Interviewer: We start with a 64-residue minibinder against an SCP2 domain-containing protein from Bacillaceae.

Target: MIEAVKTFLVKIKEQGHVLPLIHQADVQINLRCEEQTIQLMIKNGTIMSLQNSEAQPTKYEITGTPAAMKKLLEGTEWLRVLEQQRQLKVTAPLRTTLLLESLFFLTKAQNHPLAKII

Starting design: MSSKEKRRARLIKRLIELLIQLLDVLKNFAPTDEEVGKLSDEEVQSKVRRHRSIAEQLEDVVSQ

In silico complex, binder last:
């Protein structure tokens, strides 16, 4: 999971079409996979991952298998499709879930030519 | 202006329009599950479908 989160953070910073979503967001959510927990924080126009003692308390979480987490973080499947297939469980407000769904899906592992221009 | 430059300008304009629409859907969506619970099921599903449709269109534009 941690490798996929690192790759996602590198890719999202290269994606100009998702930067406006980051600037409008204020989100803290835990990603749980087996015994690993990594917190995503979006605040003040930045996105980062936090681990262990750096993580702030939140009741919002996404829990699932390593394979489902990889699909989510690589943008290969919709968050809510993975939830409907019971590969992920989401505990968060629907507005937060939809924001995260668009962030994850629009941040592909492959490059988008138009995103680099913006 | 060349036809390639006109096409690119149209794609960038479309991208900006879709980003504005996506942010608008998310901003106007109810911020808590309690407030979402006050909406009818049809109202919630309409907003969810619109969010998905805008995100799909945005992906299609950036893939050009």
């Amino acid at each position: 999971m941690i490798e996929a989160v690192k790759t996602f953070l590198v890719k999202i910073k290269e994606q100009g079409h998702v930067l406006p979503l980051i600037h409008q967001a204020d989100v803290q959510i835990n990603l749980r996979c087996e015994e690993q927990t990594i917190q995503l924080m979006i605040k003040n126009g930045t996105i980062m991952s936090l681990q262990n003692s750096e993580a702030q308390p939140t009741k919002y979480e996404i829990t699932g298998t390593p394979a489902a987490m990889k699909k989510l973080l690589e943008g290969t499947e919709w968050l809510r499709v993975l939830e409907q297939q019971r590969q992920l469980k989401v505990t968060a407000p629907l507005r937060t879930t939809l924001l995260l769904e668009s962030l994850f899906f629009l941040t592909k592992a492959q490059n988008h030519p138009l995103a680099k221009i913006i | 202006m060349s036809s390639k430059e006109k096409r690119r300008a149209r794609l960038i304009k479309r991208l900006i329009e879709l980003l504005i629409q996506l942010l608008d859907v998310l901003k106007n969506f109810a911020p808590t599950d309690e407030e979402v619970g006050k909406l009818s099921d049809e109202e919630v599903q309409s907003k969810v479908r619109r969010h998905r449709s805008i995100a799909e269109q945005l992906e299609d534009v950036v893939s050009q």

How does the binder sit?

Designer: The leucines of its first helix lie against the target's His17, Pro20, Leu21, Leu98 and Leu99. A loop and the second helix reach the target around Pro93 and Leu94, while the third helix covers target Trp78 and residues from Leu98 to His112. All structures and binding outcomes here are computational estimates, and none has been measured.

Interviewer: Binder Arg52, in the third helix, rests on target Trp78 and forms a salt bridge with Glu101. What does Arg52Pro do to binding?

Designer: It greatly weakens predicted binding, and no reliable pose emerges. Proline cannot form the salt bridge and probably disrupts the helix.

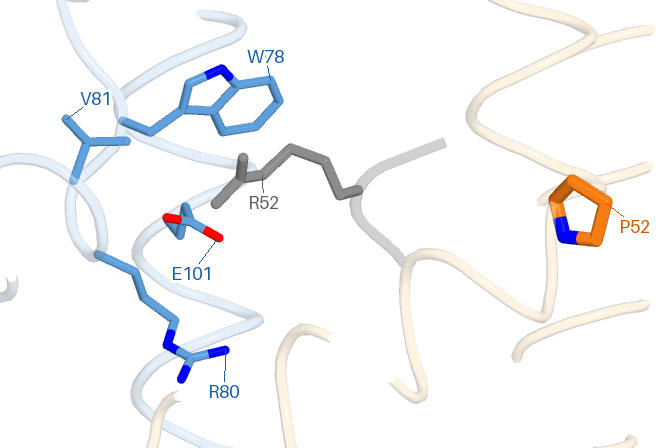
Arg52Pro, laid onto the earlier pose, with the old side chain gray, the new one orange, and target Trp78, Arg80, Val81 and Glu101 blue. Only one of the repeated predictions is pictured each time, with dashes for its possible hydrogen bonds; the discussion ignores those that don't recur across predictions.

Interviewer: Binder Val36, in the second helix, grazes target Leu94. Does Val36Leu give a stronger binder, a weaker binder, or no change?

Designer: No change is predicted. The longer leucine settles against Leu94, but that contact seems to add little, so valine stays.

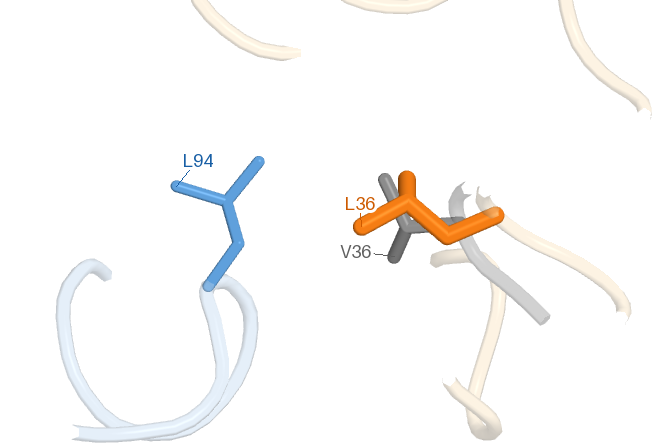
Val36Leu beside target Leu94.

Interviewer: Binder His51, in the third helix, touches target Leu98 and hydrogen-bonds to its backbone. Rate His51Phe: helps, hurts, or neutral?

Designer: It hurts in the prediction, and the binder's placement becomes uncertain. Phenylalanine keeps a ring but cannot make that hydrogen bond, which may explain the loss.

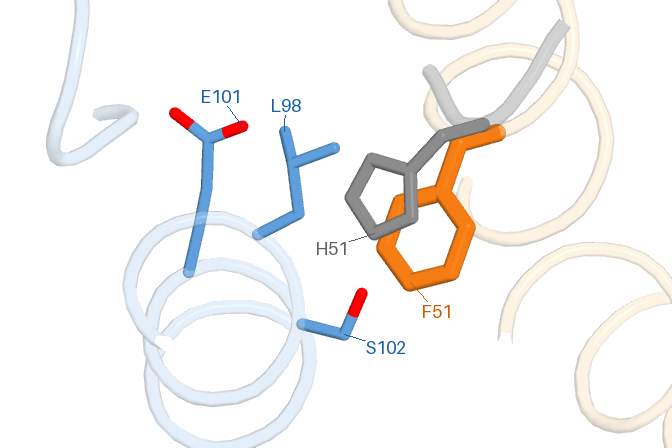
His51Phe with target Leu98, Glu101 and Ser102.

Interviewer: Binder Ala55, one turn along, lies against target Trp78. Is Ala55Val expected to keep, gain or lose binding?

Designer: It is expected to gain a great deal. Valine touches both Trp78 and Leu106 on the target, probably filling hydrophobic space that alanine leaves empty. This variant becomes the running best.

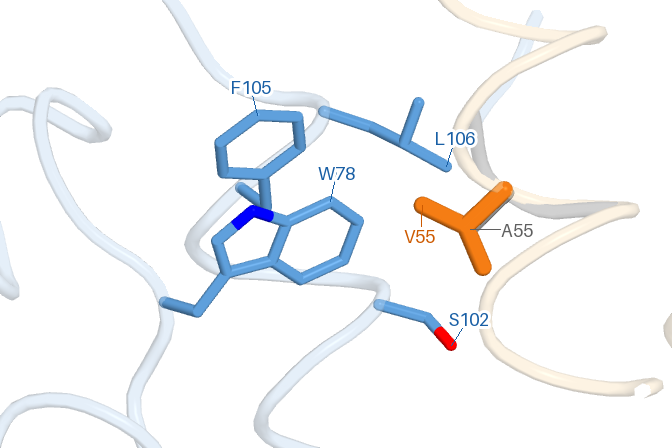
Ala55Val among target Trp78, Ser102, Phe105 and Leu106.

Interviewer: With Val55 in place, binder His51 keeps its hold on target Leu98, touches Glu101 and hydrogen-bonds to Ser102. Would adding His51Asn improve on the running best?

Designer: No, it's a large predicted setback. Asparagine keeps only the Ser102 bond, and binder Asp33 loses a hydrogen bond to target Leu94. Asparagine may be too short to bridge both of histidine's bonding partners.

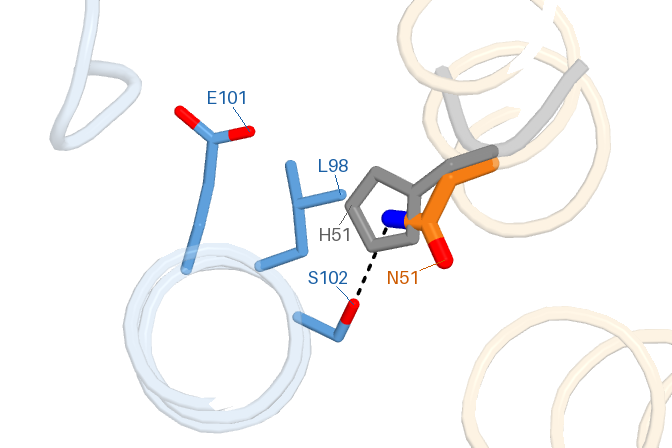
His51Asn with target Leu98, Glu101 and Ser102.

Interviewer: Binder Leu58, also in the third helix, meets target Leu106. Is it true that Leu58Ile would leave binding unaffected?

Designer: Yes, predicted binding is essentially unaffected. Isoleucine meets Leu106 too, so either hydrophobic shape seems to serve. Leucine stays.

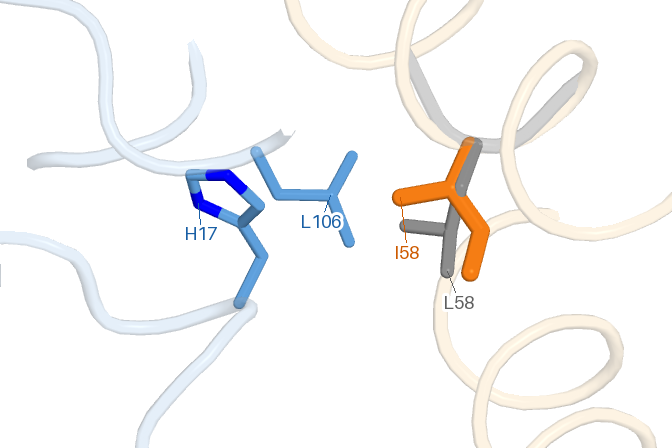
Leu58Ile near target His17 and Leu106.

Interviewer: Binder Val62, near that helix's end, contacts target His17 and His112. What does Val62Phe do to binding?

Designer: It sharply weakens computed binding. Phenylalanine reaches target Ala109, His112, Leu114 and Ala115, with a backbone hydrogen bond to His112, but leaves His17. The ring may be too bulky for valine's spot, and extra contacts need not mean a better fit.

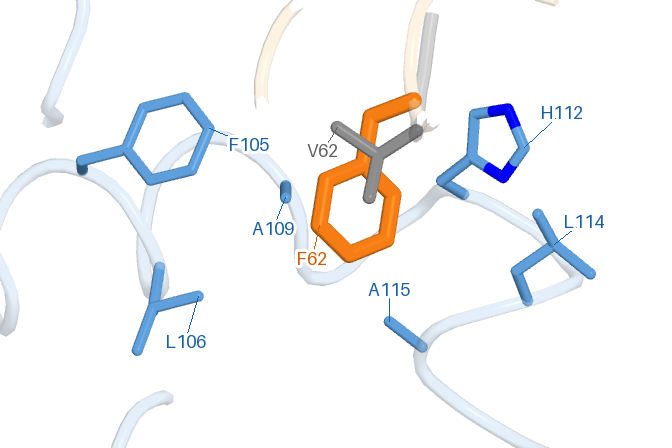
Val62Phe, with the old binder laid onto the new pose, near target Ala109, His112, Leu114 and Ala115.

Interviewer: Binder Glu56, in the third helix, leans on target Trp78. Where does Glu56Asp fall: stronger, weaker, or no change?

Designer: Weaker, as modelled. Aspartate still touches Trp78, so the contacts don't explain it. Its shorter reach or lower helix propensity might contribute.

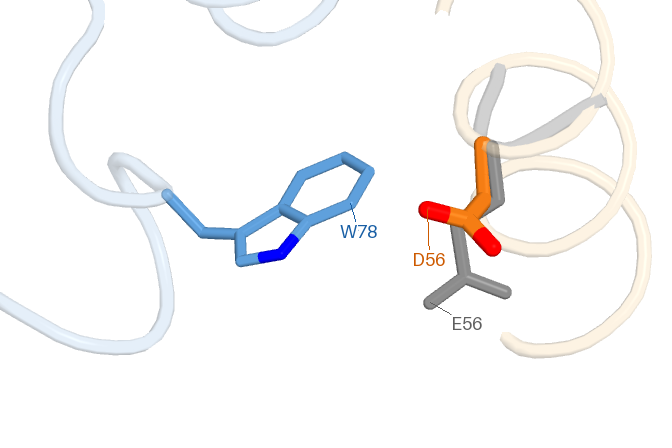
Glu56Asp beside target Trp78.

Interviewer: Binder Phe29, in the loop after the first helix, covers target Leu94, Arg95 and Leu98. Does Phe29Met help, hurt, or come out neutral?

Designer: Neutral, by prediction. Methionine gives up Leu94, keeps the other two and adds a backbone hydrogen bond to Arg95. A flexible hydrophobic chain can apparently replace the ring, but the mutation isn't carried forward.

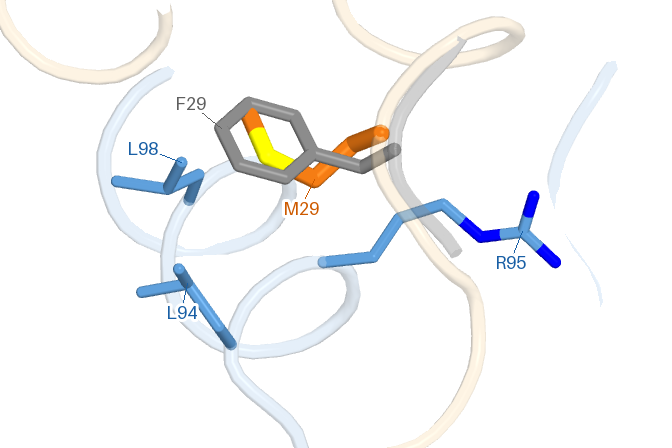
Phe29Met with target Leu94, Arg95 and Leu98.

Interviewer: Binder Leu22, in the first helix, sits against target Leu21. Should we expect Leu22Asn to keep, gain or lose binding?

Designer: Expect a heavy loss. Asparagine finds no steady partner, the pose shifts, and binder Leu15 and Leu19 come away from target His17. A polar amide probably suits this hydrophobic face poorly.

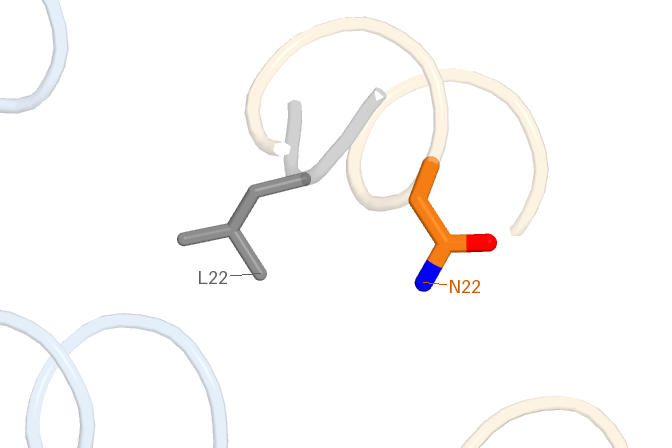
Leu22Asn, with the old binder laid onto the new pose and no target residue close enough to draw.

Interviewer: Back to binder His51, which bridges target Leu98 and Ser102. Would swapping the running best for the His51Val variant be an improvement?

Designer: No, the prediction is a major setback, with no dependable pose. Valine's short, nonpolar side chain can make neither hydrogen bond, which again suggests that histidine's reach and polarity both matter.

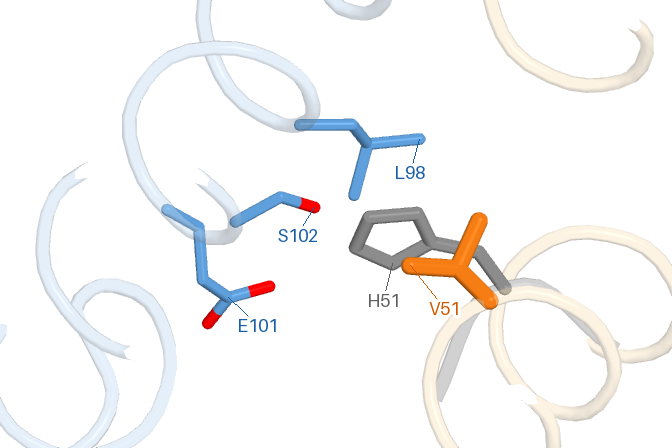
His51Val with target Leu98, Glu101 and Ser102.

Interviewer: Binder Leu15, in the first helix, rests on target His17. Would Leu15Pro leave binding unaffected?

Designer: No, modelled binding drops steeply. Proline touches target Leu114 instead, and binder Arg8, Leu22 and Leu23 lose contacts. Lacking a backbone amide hydrogen, proline likely distorts the helix that lines them up.

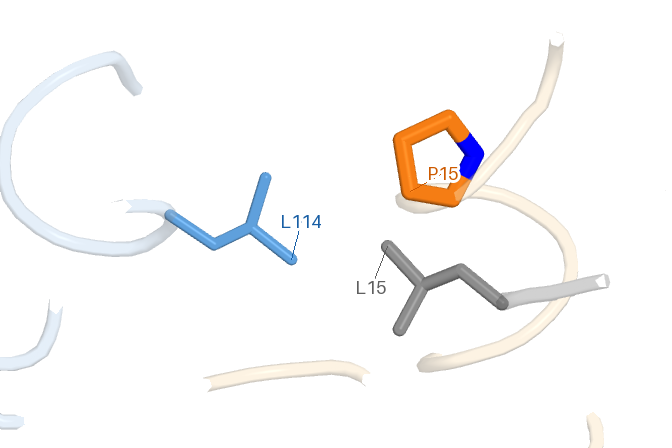
Leu15Pro near target Leu114, with the old binder laid onto the new pose.

Interviewer: In the running best, binder Arg52 lies against target Trp78. What does Arg52Phe do to binding?

Designer: It weakens predicted binding severely. Phenylalanine still meets Trp78, but binder Phe29 loses its target contacts as the loop makes others. With target Glu101 nearby, the site may prefer a positive charge, although the running best shows no salt bridge there.

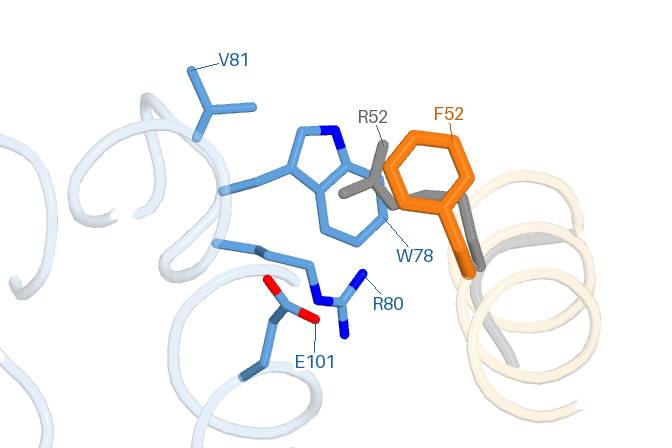
Arg52Phe among target Trp78, Arg80, Val81 and Glu101.

Interviewer: Binder Ile12, in the first helix, contacts target Ile117. Is Ile12Leu stronger, weaker, or unchanged?

Designer: Unchanged, as computed. Leucine only brushes target Ile118, so the Ile117 contact from this position seems dispensable. Isoleucine stays.

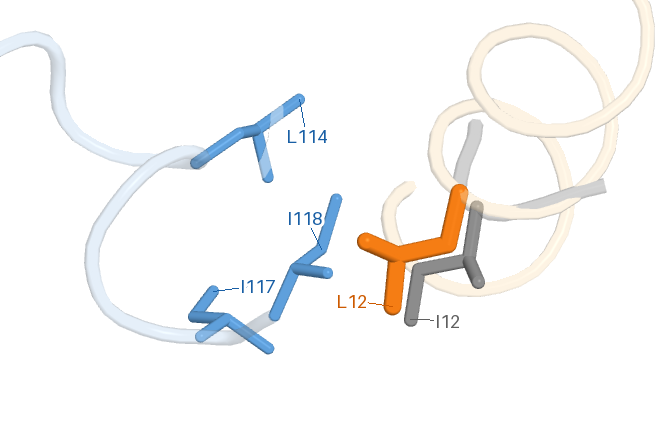
Ile12Leu near target Leu114, Ile117 and Ile118.

Interviewer: Gln64, at the binder's tail, hardly reaches target Pro113. How do you rate Gln64Asn: helps, hurts, or neutral?

Designer: It hurts predicted binding. Asparagine makes the same faint contact, so the interface offers no clear explanation.

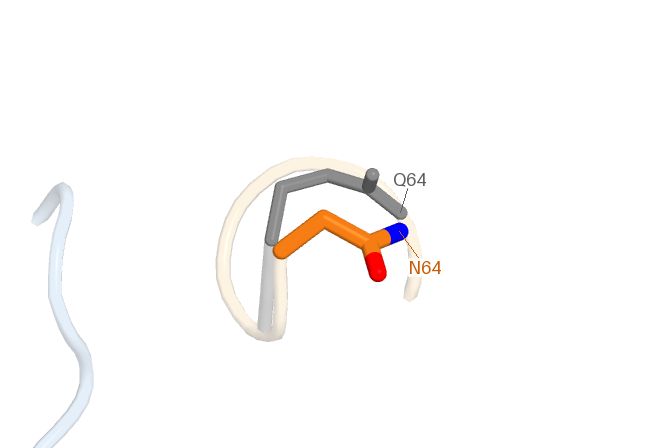
Gln64Asn, with no target residue close enough to draw.

Interviewer: Binder Asp33, in the second helix, hydrogen-bonds to the backbone of target Leu94. Is Asp33Trp expected to keep, gain or lose binding?

Designer: It is expected to lose binding. Tryptophan lies against target Ala92 and Pro93, but that packing apparently fails to repay the lost hydrogen bond.

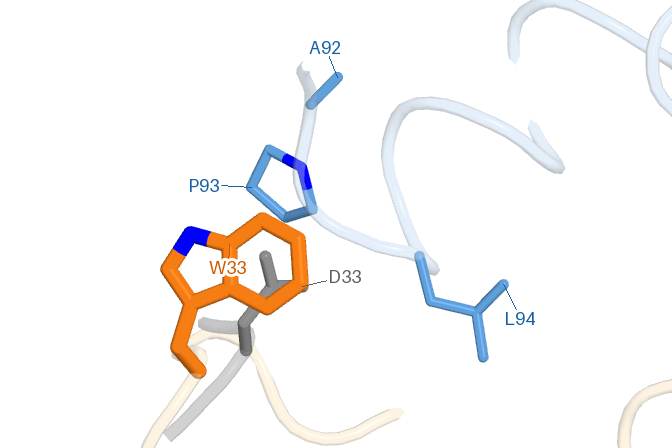
Asp33Trp with target Ala92, Pro93 and Leu94.

Interviewer: Binder Ala30, in the loop after the first helix, skims target Arg95. Would Ala30Pro improve on the running best?

Designer: Yes, it's a large predicted improvement. Proline also just skims Arg95, so its contacts don't account for the gain. It may stiffen the loop in a shape that suits the target. The running best now carries Pro30 and Val55.

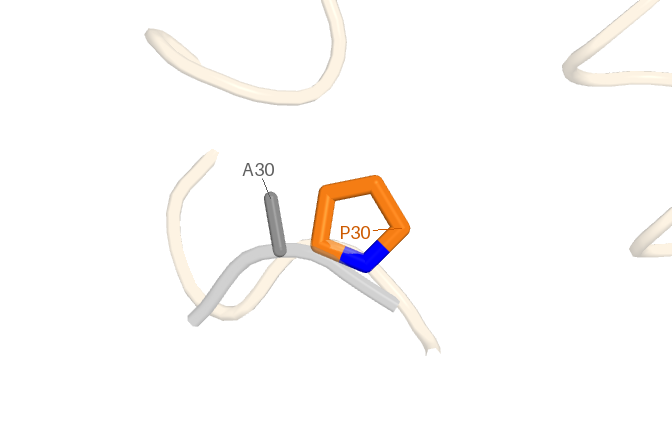
Ala30Pro, with no target residue close enough to draw.

Interviewer: In that design, binder Val62 still contacts target His17 and His112. Is it true that Val62Asn would leave binding unaffected?

Designer: No, predicted binding falls a long way. Asparagine only grazes His17, the pose moves, and binder Leu19, Leu22 and Leu23 lose contacts. Together with Val62Phe, this suggests the site needs something both compact and nonpolar.

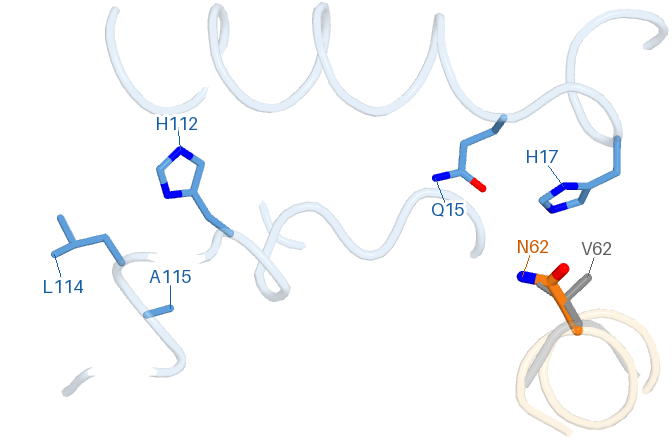
Val62Asn, with the old binder laid onto the new pose, near target Gln15, His17, His112, Leu114 and Ala115.

Interviewer: Which design is best overall?

Designer: The one carrying Ala55Val and Ala30Pro. It is predicted to bind far better than the start, and its interface is modelled with confidence.

Best design: MSSKEKRRARLIKRLIELLIQLLDVLKNFPPTDEEVGKLSDEEVQSKVRRHRSIVEQLEDVVSQ

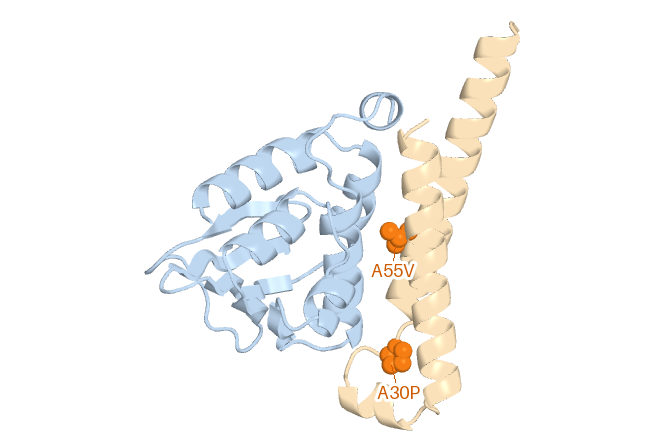
The whole final complex, with the target pale blue, the binder pale orange, and binder Pro30 and Val55 as orange spheres.

Interviewer: So what does this target want from a binder?

Designer: The predictions favor two hydrophobic helical faces with a few well-placed polar groups. On the binder's first helix, Leu15, Leu19, Leu22, Leu23 and Leu26 cover the target around His17, Leu21 and Leu98. On the third, they favor compact valines: at 55 against target Trp78 and Leu106, and at 62 against target His17 and His112.

Among the binder's polar residues, they favor His51 bonding to target Ser102 and the Leu98 backbone, Arg52 meeting target Trp78 and Glu101, and Asp33 bonding to the target's Leu94 backbone. They also favor proline at loop position 30, while binder positions 12, 29, 36 and 58 each tolerate a similar hydrophobic residue.

They disfavor proline at helical positions 15 and 52, asparagine at 22 or 62, bulky aromatic replacements at 33, 51, 52 or 62, and shorter side chains at 51, 56 or 64.